# Side-chain substitutions in a minibinder designed against a DUF3768 protein

The starting design was a 91-residue minibinder of helices and strands that had no well-defined position on its target, a DUF3768 domain-containing protein from Alphaproteobacteria. All structures and binding outcomes described here were computed predictions, not measurements.

Target sequence: MSLAADLAEAARDEMERACTLAWRQLRELTPWGDTFDGFSPGGREVSFERSYLWEDEPGGDIRVEVHVYEPENYEAGIRLTRVIKRETV

Starting design: QVVEVEVKVKSFPELQRKILRVIRRYERARKKKKPVEVRLSVRQENPNGEIRLRIELPPDGSEFILEVEVTTDSEEVEEFLRYFRERFLNQ

Co-folded model of the target and the binder:
Amino acid sequence: MSLAADLAEAARDEMERACTLAWRQLRELTPWGDTFDGFSPGGREVSFERSYLWEDEPGGDIRVEVHVYEPENYEAGIRLTRVIKRETV
Amino acid sequence: QVVEVEVKVKSFPELQRKILRVIRRYERARKKKKPVEVRLSVRQENPNGEIRLRIELPPDGSEFILEVEVTTDSEEVEEFLRYFRERFLNQ
């Protein structure tokens, strides 16, 4: 598995995990985020940055960003973004 | 090394993204034990008022400076800064 494919899979997996939270749970993390270390599916040491940001105005839609990178090469990492709509119920 | 950033932003989401990115750059540098000082000045202007924010993060991880000047209509900035203080100062 190439480095790029490996990092992309790690980012997708982490994005899926982050987005299992409902908007109300994500709201409690916004406008903040966290960073942690781990391993990619290919066994590489990687770091994850997760960000929960207001897309437009506070209290509205939430932008979830996941950035996965090798610790020595931050700029060559993979970044995914997804917007979670505010629930109206 | 000193990282000095002065920016104008057009919206609160842009403000929060800029602040978070700079803080993460500082944290990465400290994790690698590089002596990095950050000086961030952000100015947001919009029809409802102005927000000026100054953050200084010293290279040794000691005390830091957070200065905020807000005209009257930015509760979202105050809420963000409360979370920031709680995360990085004592709580």

Each trial modified the best design so far, termed the baseline, and was compared with it. Target residues are identified as such; all others belong to the binder.

## The binder helices

In trial 1, Q16E+R17A+L20Q was predicted to bind worse than the baseline. The substitutions made helix 1 more negative and removed a hydrophobic leucine. Neither design could be placed reliably, so no contacts explained the difference.

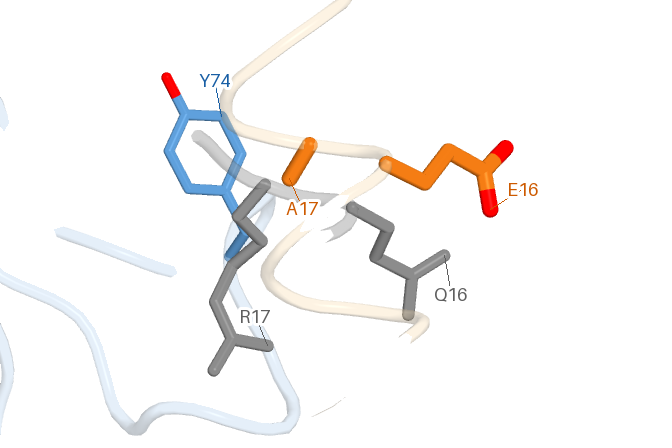
R17A and Q16E with target Tyr74; in close-ups, old side chains are gray, new ones orange and target residues blue. In every panel, a dashed line is a polar contact in that particular model; the text follows the consensus of the predictions, so the two can differ.

With R28N+E76F+R87Y, the binder of trial 2 likely ranked below the baseline. Charged residues on both helices gave way to an amide and two aromatic rings. The pose remained uncertain, and the starting design was retained.

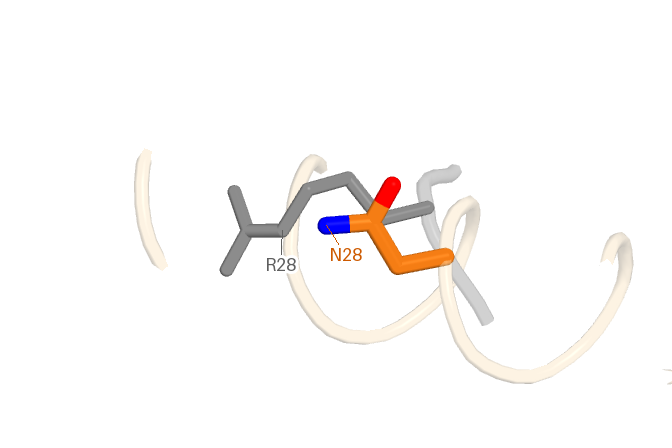
R28N, with no target residue close enough to be drawn.

By the model's reckoning, the E27L+Q44F+R87K variant of trial 3 was a stronger binder than the baseline. A defined pose emerged, in which Leu27 of helix 1 lay against target Trp32 and Lys87 of helix 2 hydrogen-bonded to the backbone of target Glu28 and Thr30. Phe44, on strand 2, made no consistent contact. Leucine plausibly suited the indole ring better than glutamate, although its contribution was not isolated. All three substitutions were carried forward.

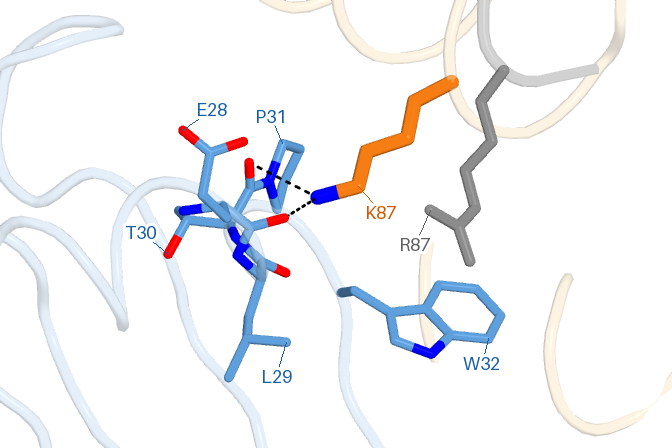
R87K with target Glu28, Leu29, Thr30, Pro31 and Trp32.

## The surface around target Trp32 and Trp54

Relative to the baseline, R17Q+R21V+R24W (trial 4) seemed to disfavor the modeled complex strongly. On helix 1, Arg17 had formed a salt bridge with target Glu65, Arg21 had hydrogen-bonded to target Tyr74, and Arg24 had engaged target Glu49 and Ser51. The variant had no reliable pose, perhaps because neutral side chains could not complement the acidic groups.

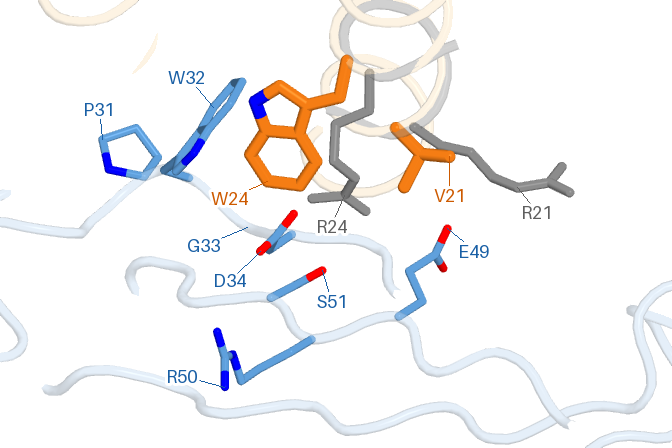
R24W and R21V with target Trp32, Gly33, Glu49 and Ser51.

In trial 5, L27V+Y83E+K87E was predicted to bind far worse than the baseline, and its placement became uncertain. Leu27 had contacted target Trp32, Tyr83 target Trp54, and Lys87 the target backbone. Valine has a shorter reach than leucine, and glutamate cannot donate hydrogen bonds to backbone carbonyls; either may have mattered.

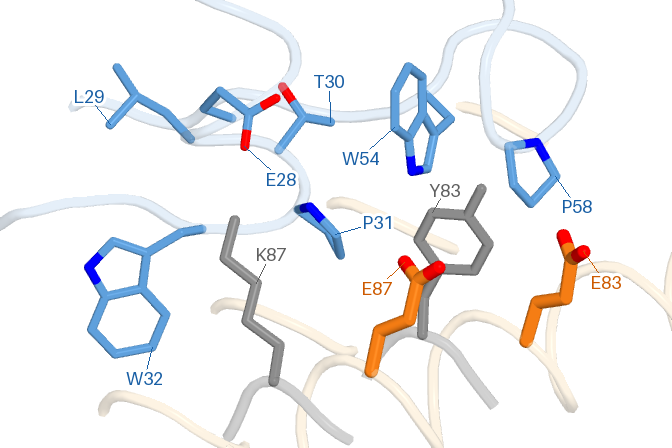
K87E and Y83E with target Glu28, Thr30, Pro31 and Trp54.

With Q16V+R24S+F88I, the binder of trial 6 likely ranked far below the baseline. Gln16 had rested on target Leu53 and Trp54 and hydrogen-bonded to the latter's backbone, which a valine side chain cannot do. Serine lacked the charge and length of Arg24, and isoleucine replaced a ring that had covered target Pro31 and Trp32. No dependable pose remained to separate these effects.

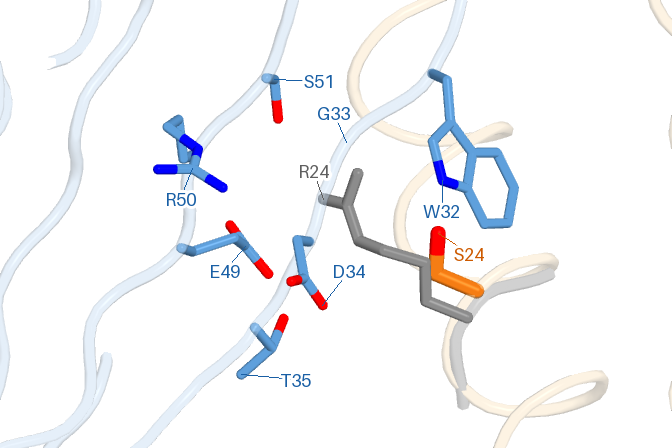
R24S with target Gly33, Asp34, Thr35, Glu49 and Ser51.

The model judged the L20A+L27S+R28P variant of trial 7 a far weaker binder than the baseline, with no settled orientation. Leu20 and Leu27 had both packed against target Trp32, whereas Arg28 had only grazed target Thr35. The smaller side chains probably uncovered the indole, and proline may have distorted helix 1.

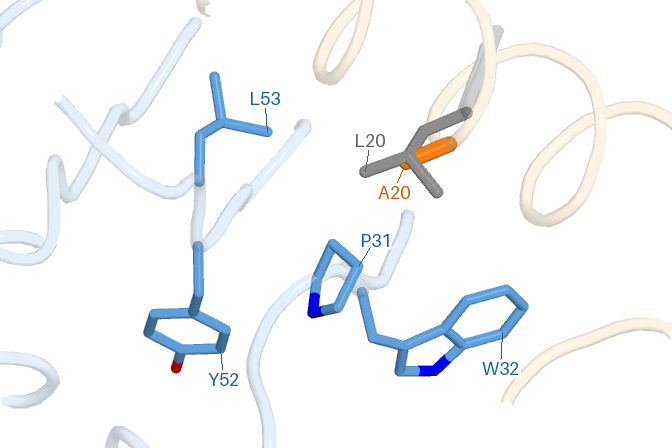
L20A with target Pro31, Trp32, Tyr52 and Leu53.

Relative to the baseline, R17D+I23G+F88Y (trial 8) appeared to disfavor the computed complex greatly, leaving the pose unresolved. Aspartate reversed the charge that had paired with target Glu65, although target Arg63 and Arg79 also lay nearby. Glycine removed a side chain from target Trp32 and may have loosened the helix, while tyrosine added a hydroxyl to a largely nonpolar contact.

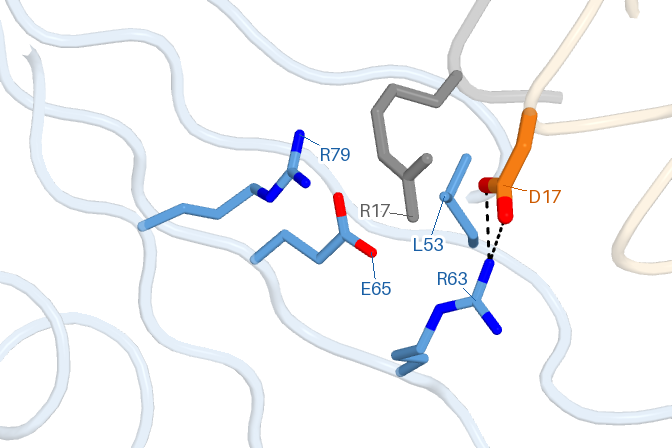
R17D with target Leu53, Arg63, Glu65 and Arg79.

In trial 9, Y83Q was predicted to bind better than the baseline. Tyr83 of helix 2 had packed against target Trp54; glutamine instead hydrogen-bonded to that residue and lay against target Pro31. The flexible amide apparently fitted this site better than the ring, though helix 1 contacts also shifted. The substitution was kept.

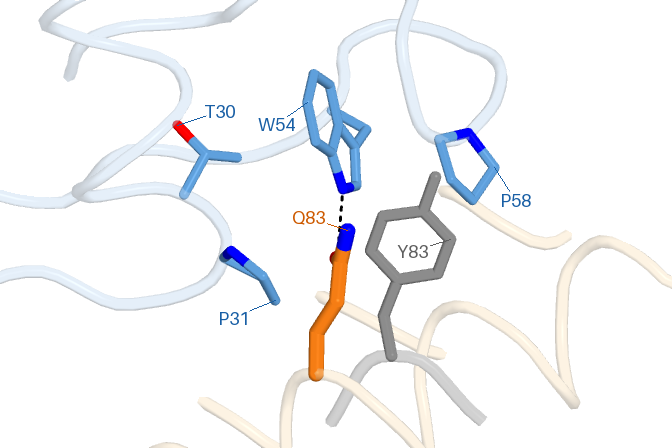
Y83Q with target Thr30, Pro31, Trp54 and Pro58.

With Q16N+I23L+R28H, the binder of trial 10 likely fell far below the baseline and could not be positioned reliably. Asparagine may have been too short to reach the backbone of target Trp54, and leucine altered the shape presented to target Trp32. Histidine replaced an arginine that, in this baseline, had engaged target Glu49 and Tyr74. Seemingly conservative exchanges were thus poorly tolerated together.

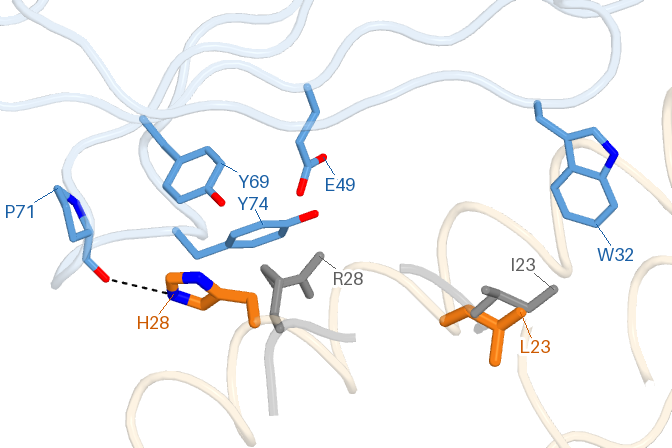
R28H and I23L with target Trp32, Glu49, Tyr69, Pro71 and Tyr74.

## Helix 1 and the target strands

By the model's reckoning, the P13V variant of trial 11 was a far stronger binder than the baseline. Pro13 had touched target Asp56, whereas valine packed against target Glu55 and Arg63. Valine also restored a backbone amide hydrogen to helix 1, so the gain could have reflected helix geometry as well as packing. This variant became the baseline.

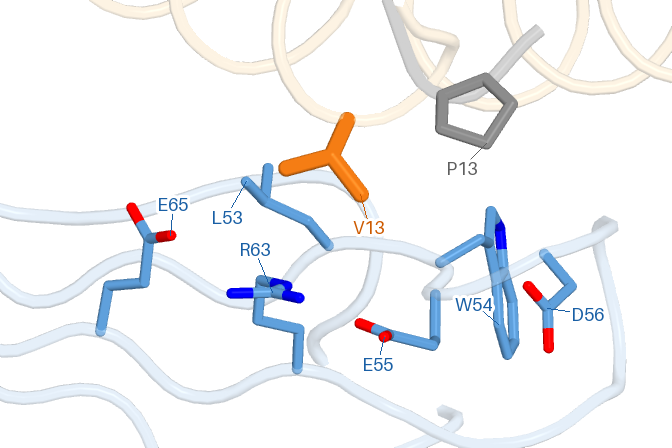
P13V with target Leu53, Glu55, Asp56 and Arg63.

Relative to the baseline, R24N+E79Q+F88L (trial 12) seemed to favor the modeled complex. Arg24 had formed a salt bridge with target Glu49 amid a network of hydrogen bonds, but asparagine only brushed target Gly33, Asp34 and Thr35. Gln79 and Leu88 preserved packing against target Pro58 and Trp32, respectively. The contacts did not readily explain the gain. All three substitutions were adopted.

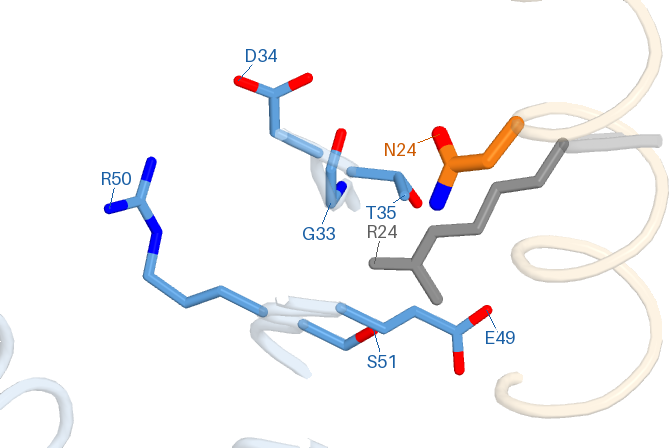
R24N with target Gly33, Asp34, Thr35, Glu49 and Ser51.

In trial 13, the reversion N24R was predicted to bind worse than the baseline. Arginine recovered its salt bridge with target Glu49 and hydrogen bonds to target Ser51 and the nearby backbone. However, Arg28 lost its contact with target Thr35 and a salt bridge with target Asp37, which may have offset those gains.

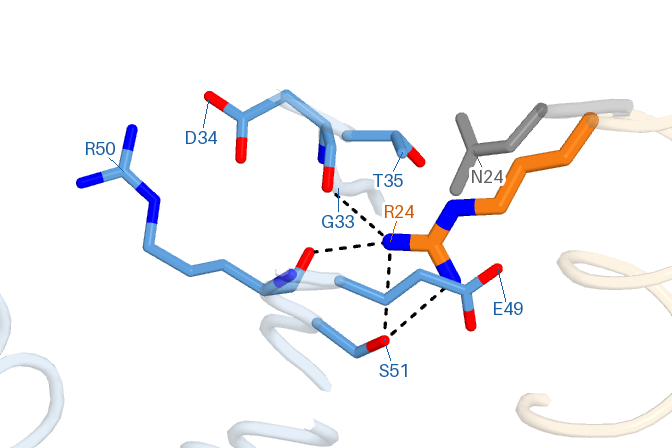
N24R with target Asp34, Thr35, Glu49, Arg50 and Ser51.

With R21E+Q79R+Q91R, the binder of trial 14 likely ranked below the baseline. Arg21 had engaged target Tyr74 and Glu75; glutamate paired with target Arg79 instead but approached target Glu49, a possible repulsion. Binder Arg79 added a hydrogen bond to the backbone of target Pro58, while the terminal Arg91 lost glutamine's contact with target Trp32.

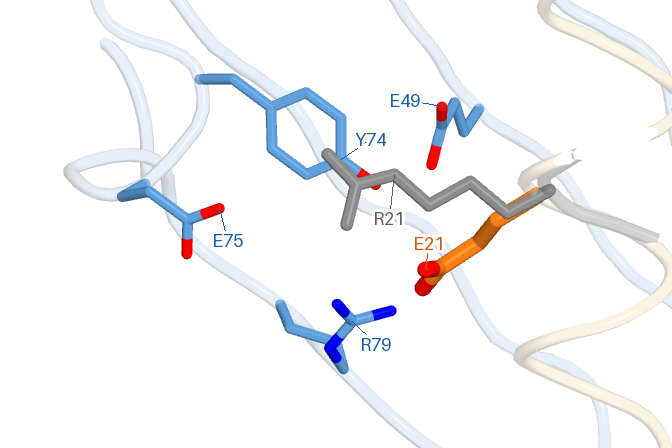
R21E with target Glu49, Tyr74, Glu75 and Arg79.

The model rated the N24R+P47E+V70A variant of trial 15 a stronger binder than the baseline. Arg24 rebuilt its polar network, including a hydrogen bond to target Thr35. Neither position 47, in a loop, nor position 70, on strand 4, contacted the target consistently before or after. Because N24R alone had been unfavorable, one or both presumably helped indirectly, perhaps through the binder's fold. All three substitutions were carried forward.

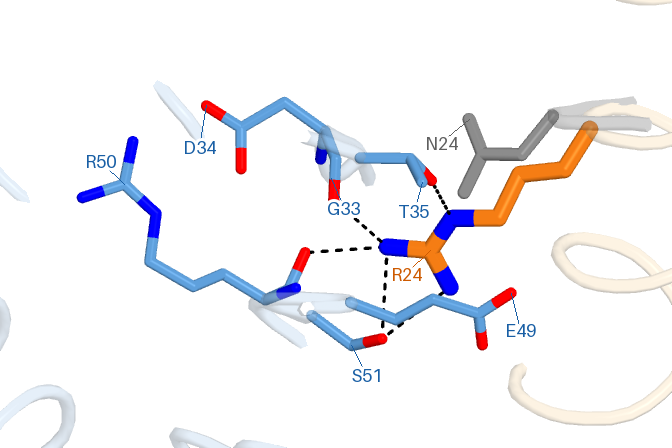
N24R with target Gly33, Asp34, Thr35, Glu49, Arg50 and Ser51.

## The margins of the interface

Relative to the baseline, R28Y (trial 16) seemed to disfavor complex formation in the model. Arg28 had scarcely reached target Thr35, whereas tyrosine packed against target Tyr69 and Tyr74 and hydrogen-bonded to the backbone of target Pro71. Arg21 meanwhile lost its salt bridge with target Glu75, suggesting that the ring was accommodated at a neighbor's expense.

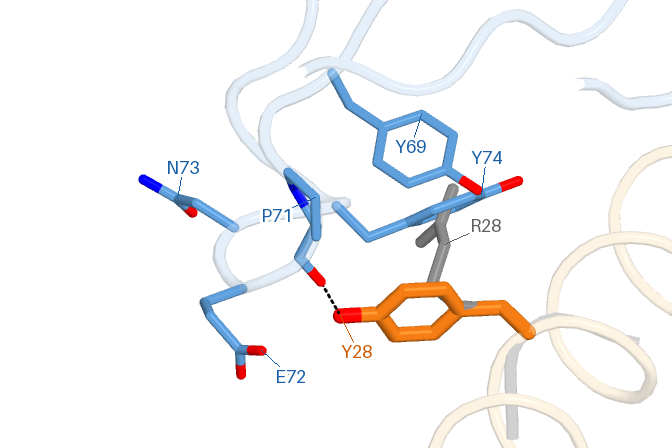
R28Y with target Tyr69, Pro71, Glu72, Asn73 and Tyr74.

In trial 17, V13M+E76K+F84S was predicted to bind far worse than the baseline. Methionine kept valine's contacts and added target Leu53, and Lys76 exchanged a like-charge approach to target Glu57 for a hydrogen bond to the backbone of target Asp56. Phe84 of helix 2 had covered target Pro31 and Trp32, but serine only skimmed the proline. This lost packing was a plausible cause, though it was not tested alone.

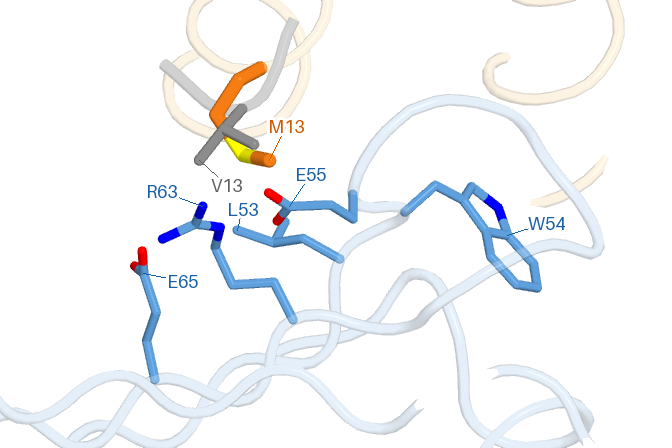
V13M with target Leu53, Trp54, Glu55, Arg63 and Glu65.

With I23E+L27I+E76Q, the binder of trial 18 likely ranked far below the baseline. Glu23 set a carboxylate against target Trp32 in place of a hydrocarbon, and Ile27 lost leucine's steady contact with that residue. Gln76 hydrogen-bonded to the backbone of target Asp56 but no longer packed against target Glu57 and Pro58. Poorer nonpolar coverage of the tryptophan may have dominated.

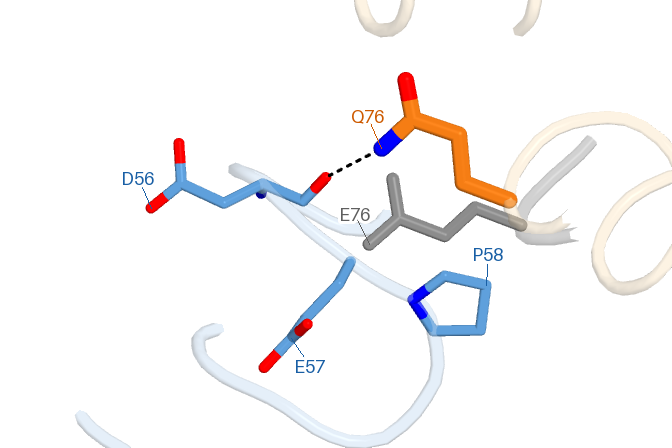
E76Q with target Asp56, Glu57 and Pro58.

## The interface as a whole

The best design was that of trial 15, which carried P13V+E27L+Q44F+P47E+V70A+E79Q+Y83Q+R87K+F88L. It was predicted to bind far better than the starting design, through a confidently modeled interface.

Final design: QVVEVEVKVKSFVELQRKILRVIRRYLRARKKKKPVEVRLSVRFENENGEIRLRIELPPDGSEFILEVEATTDSEEVEQFLRQFREKLLNQ

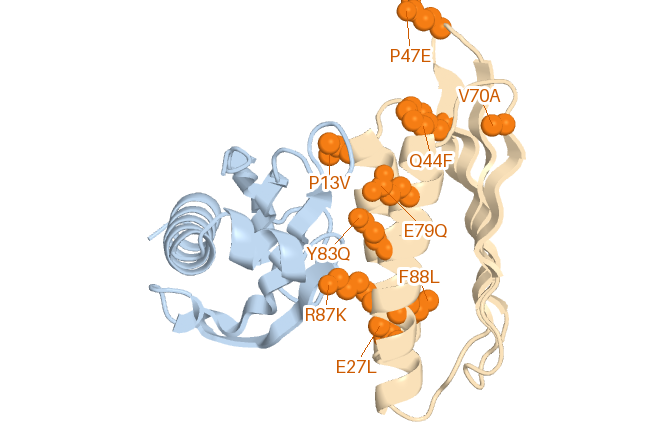
The final complex, with the target pale blue, the binder pale orange and side chains that differ from the start as orange spheres.

The predictions favored two helices enclosing target Pro31 and Trp32 with nonpolar side chains: Leu20, Ile23 and Leu27 from helix 1, and Phe80, Phe84 and Leu88 from helix 2. At target Trp54 they favored hydrogen-bonding glutamines at positions 16 and 83. The adjoining target loop was covered by Phe12, Glu76, Gln79 and residue 13, where valine was much preferred to proline.

Basic side chains supplied polar contacts, with Arg17, Arg21 and Arg24 pairing with target Glu65, Glu75 and Glu49, respectively, and Lys87 reaching the target backbone. Position 24 depended on context, since asparagine outranked arginine in one background.

The predictions argued against small or charged replacements for the nonpolar residues around target Trp32, acidic residues at positions 17, 21 and 87, and glycine or proline in helix 1, although most of this evidence came from combined substitutions. They also disfavored tyrosine at position 28, where new contacts coincided with the loss of a neighboring salt bridge.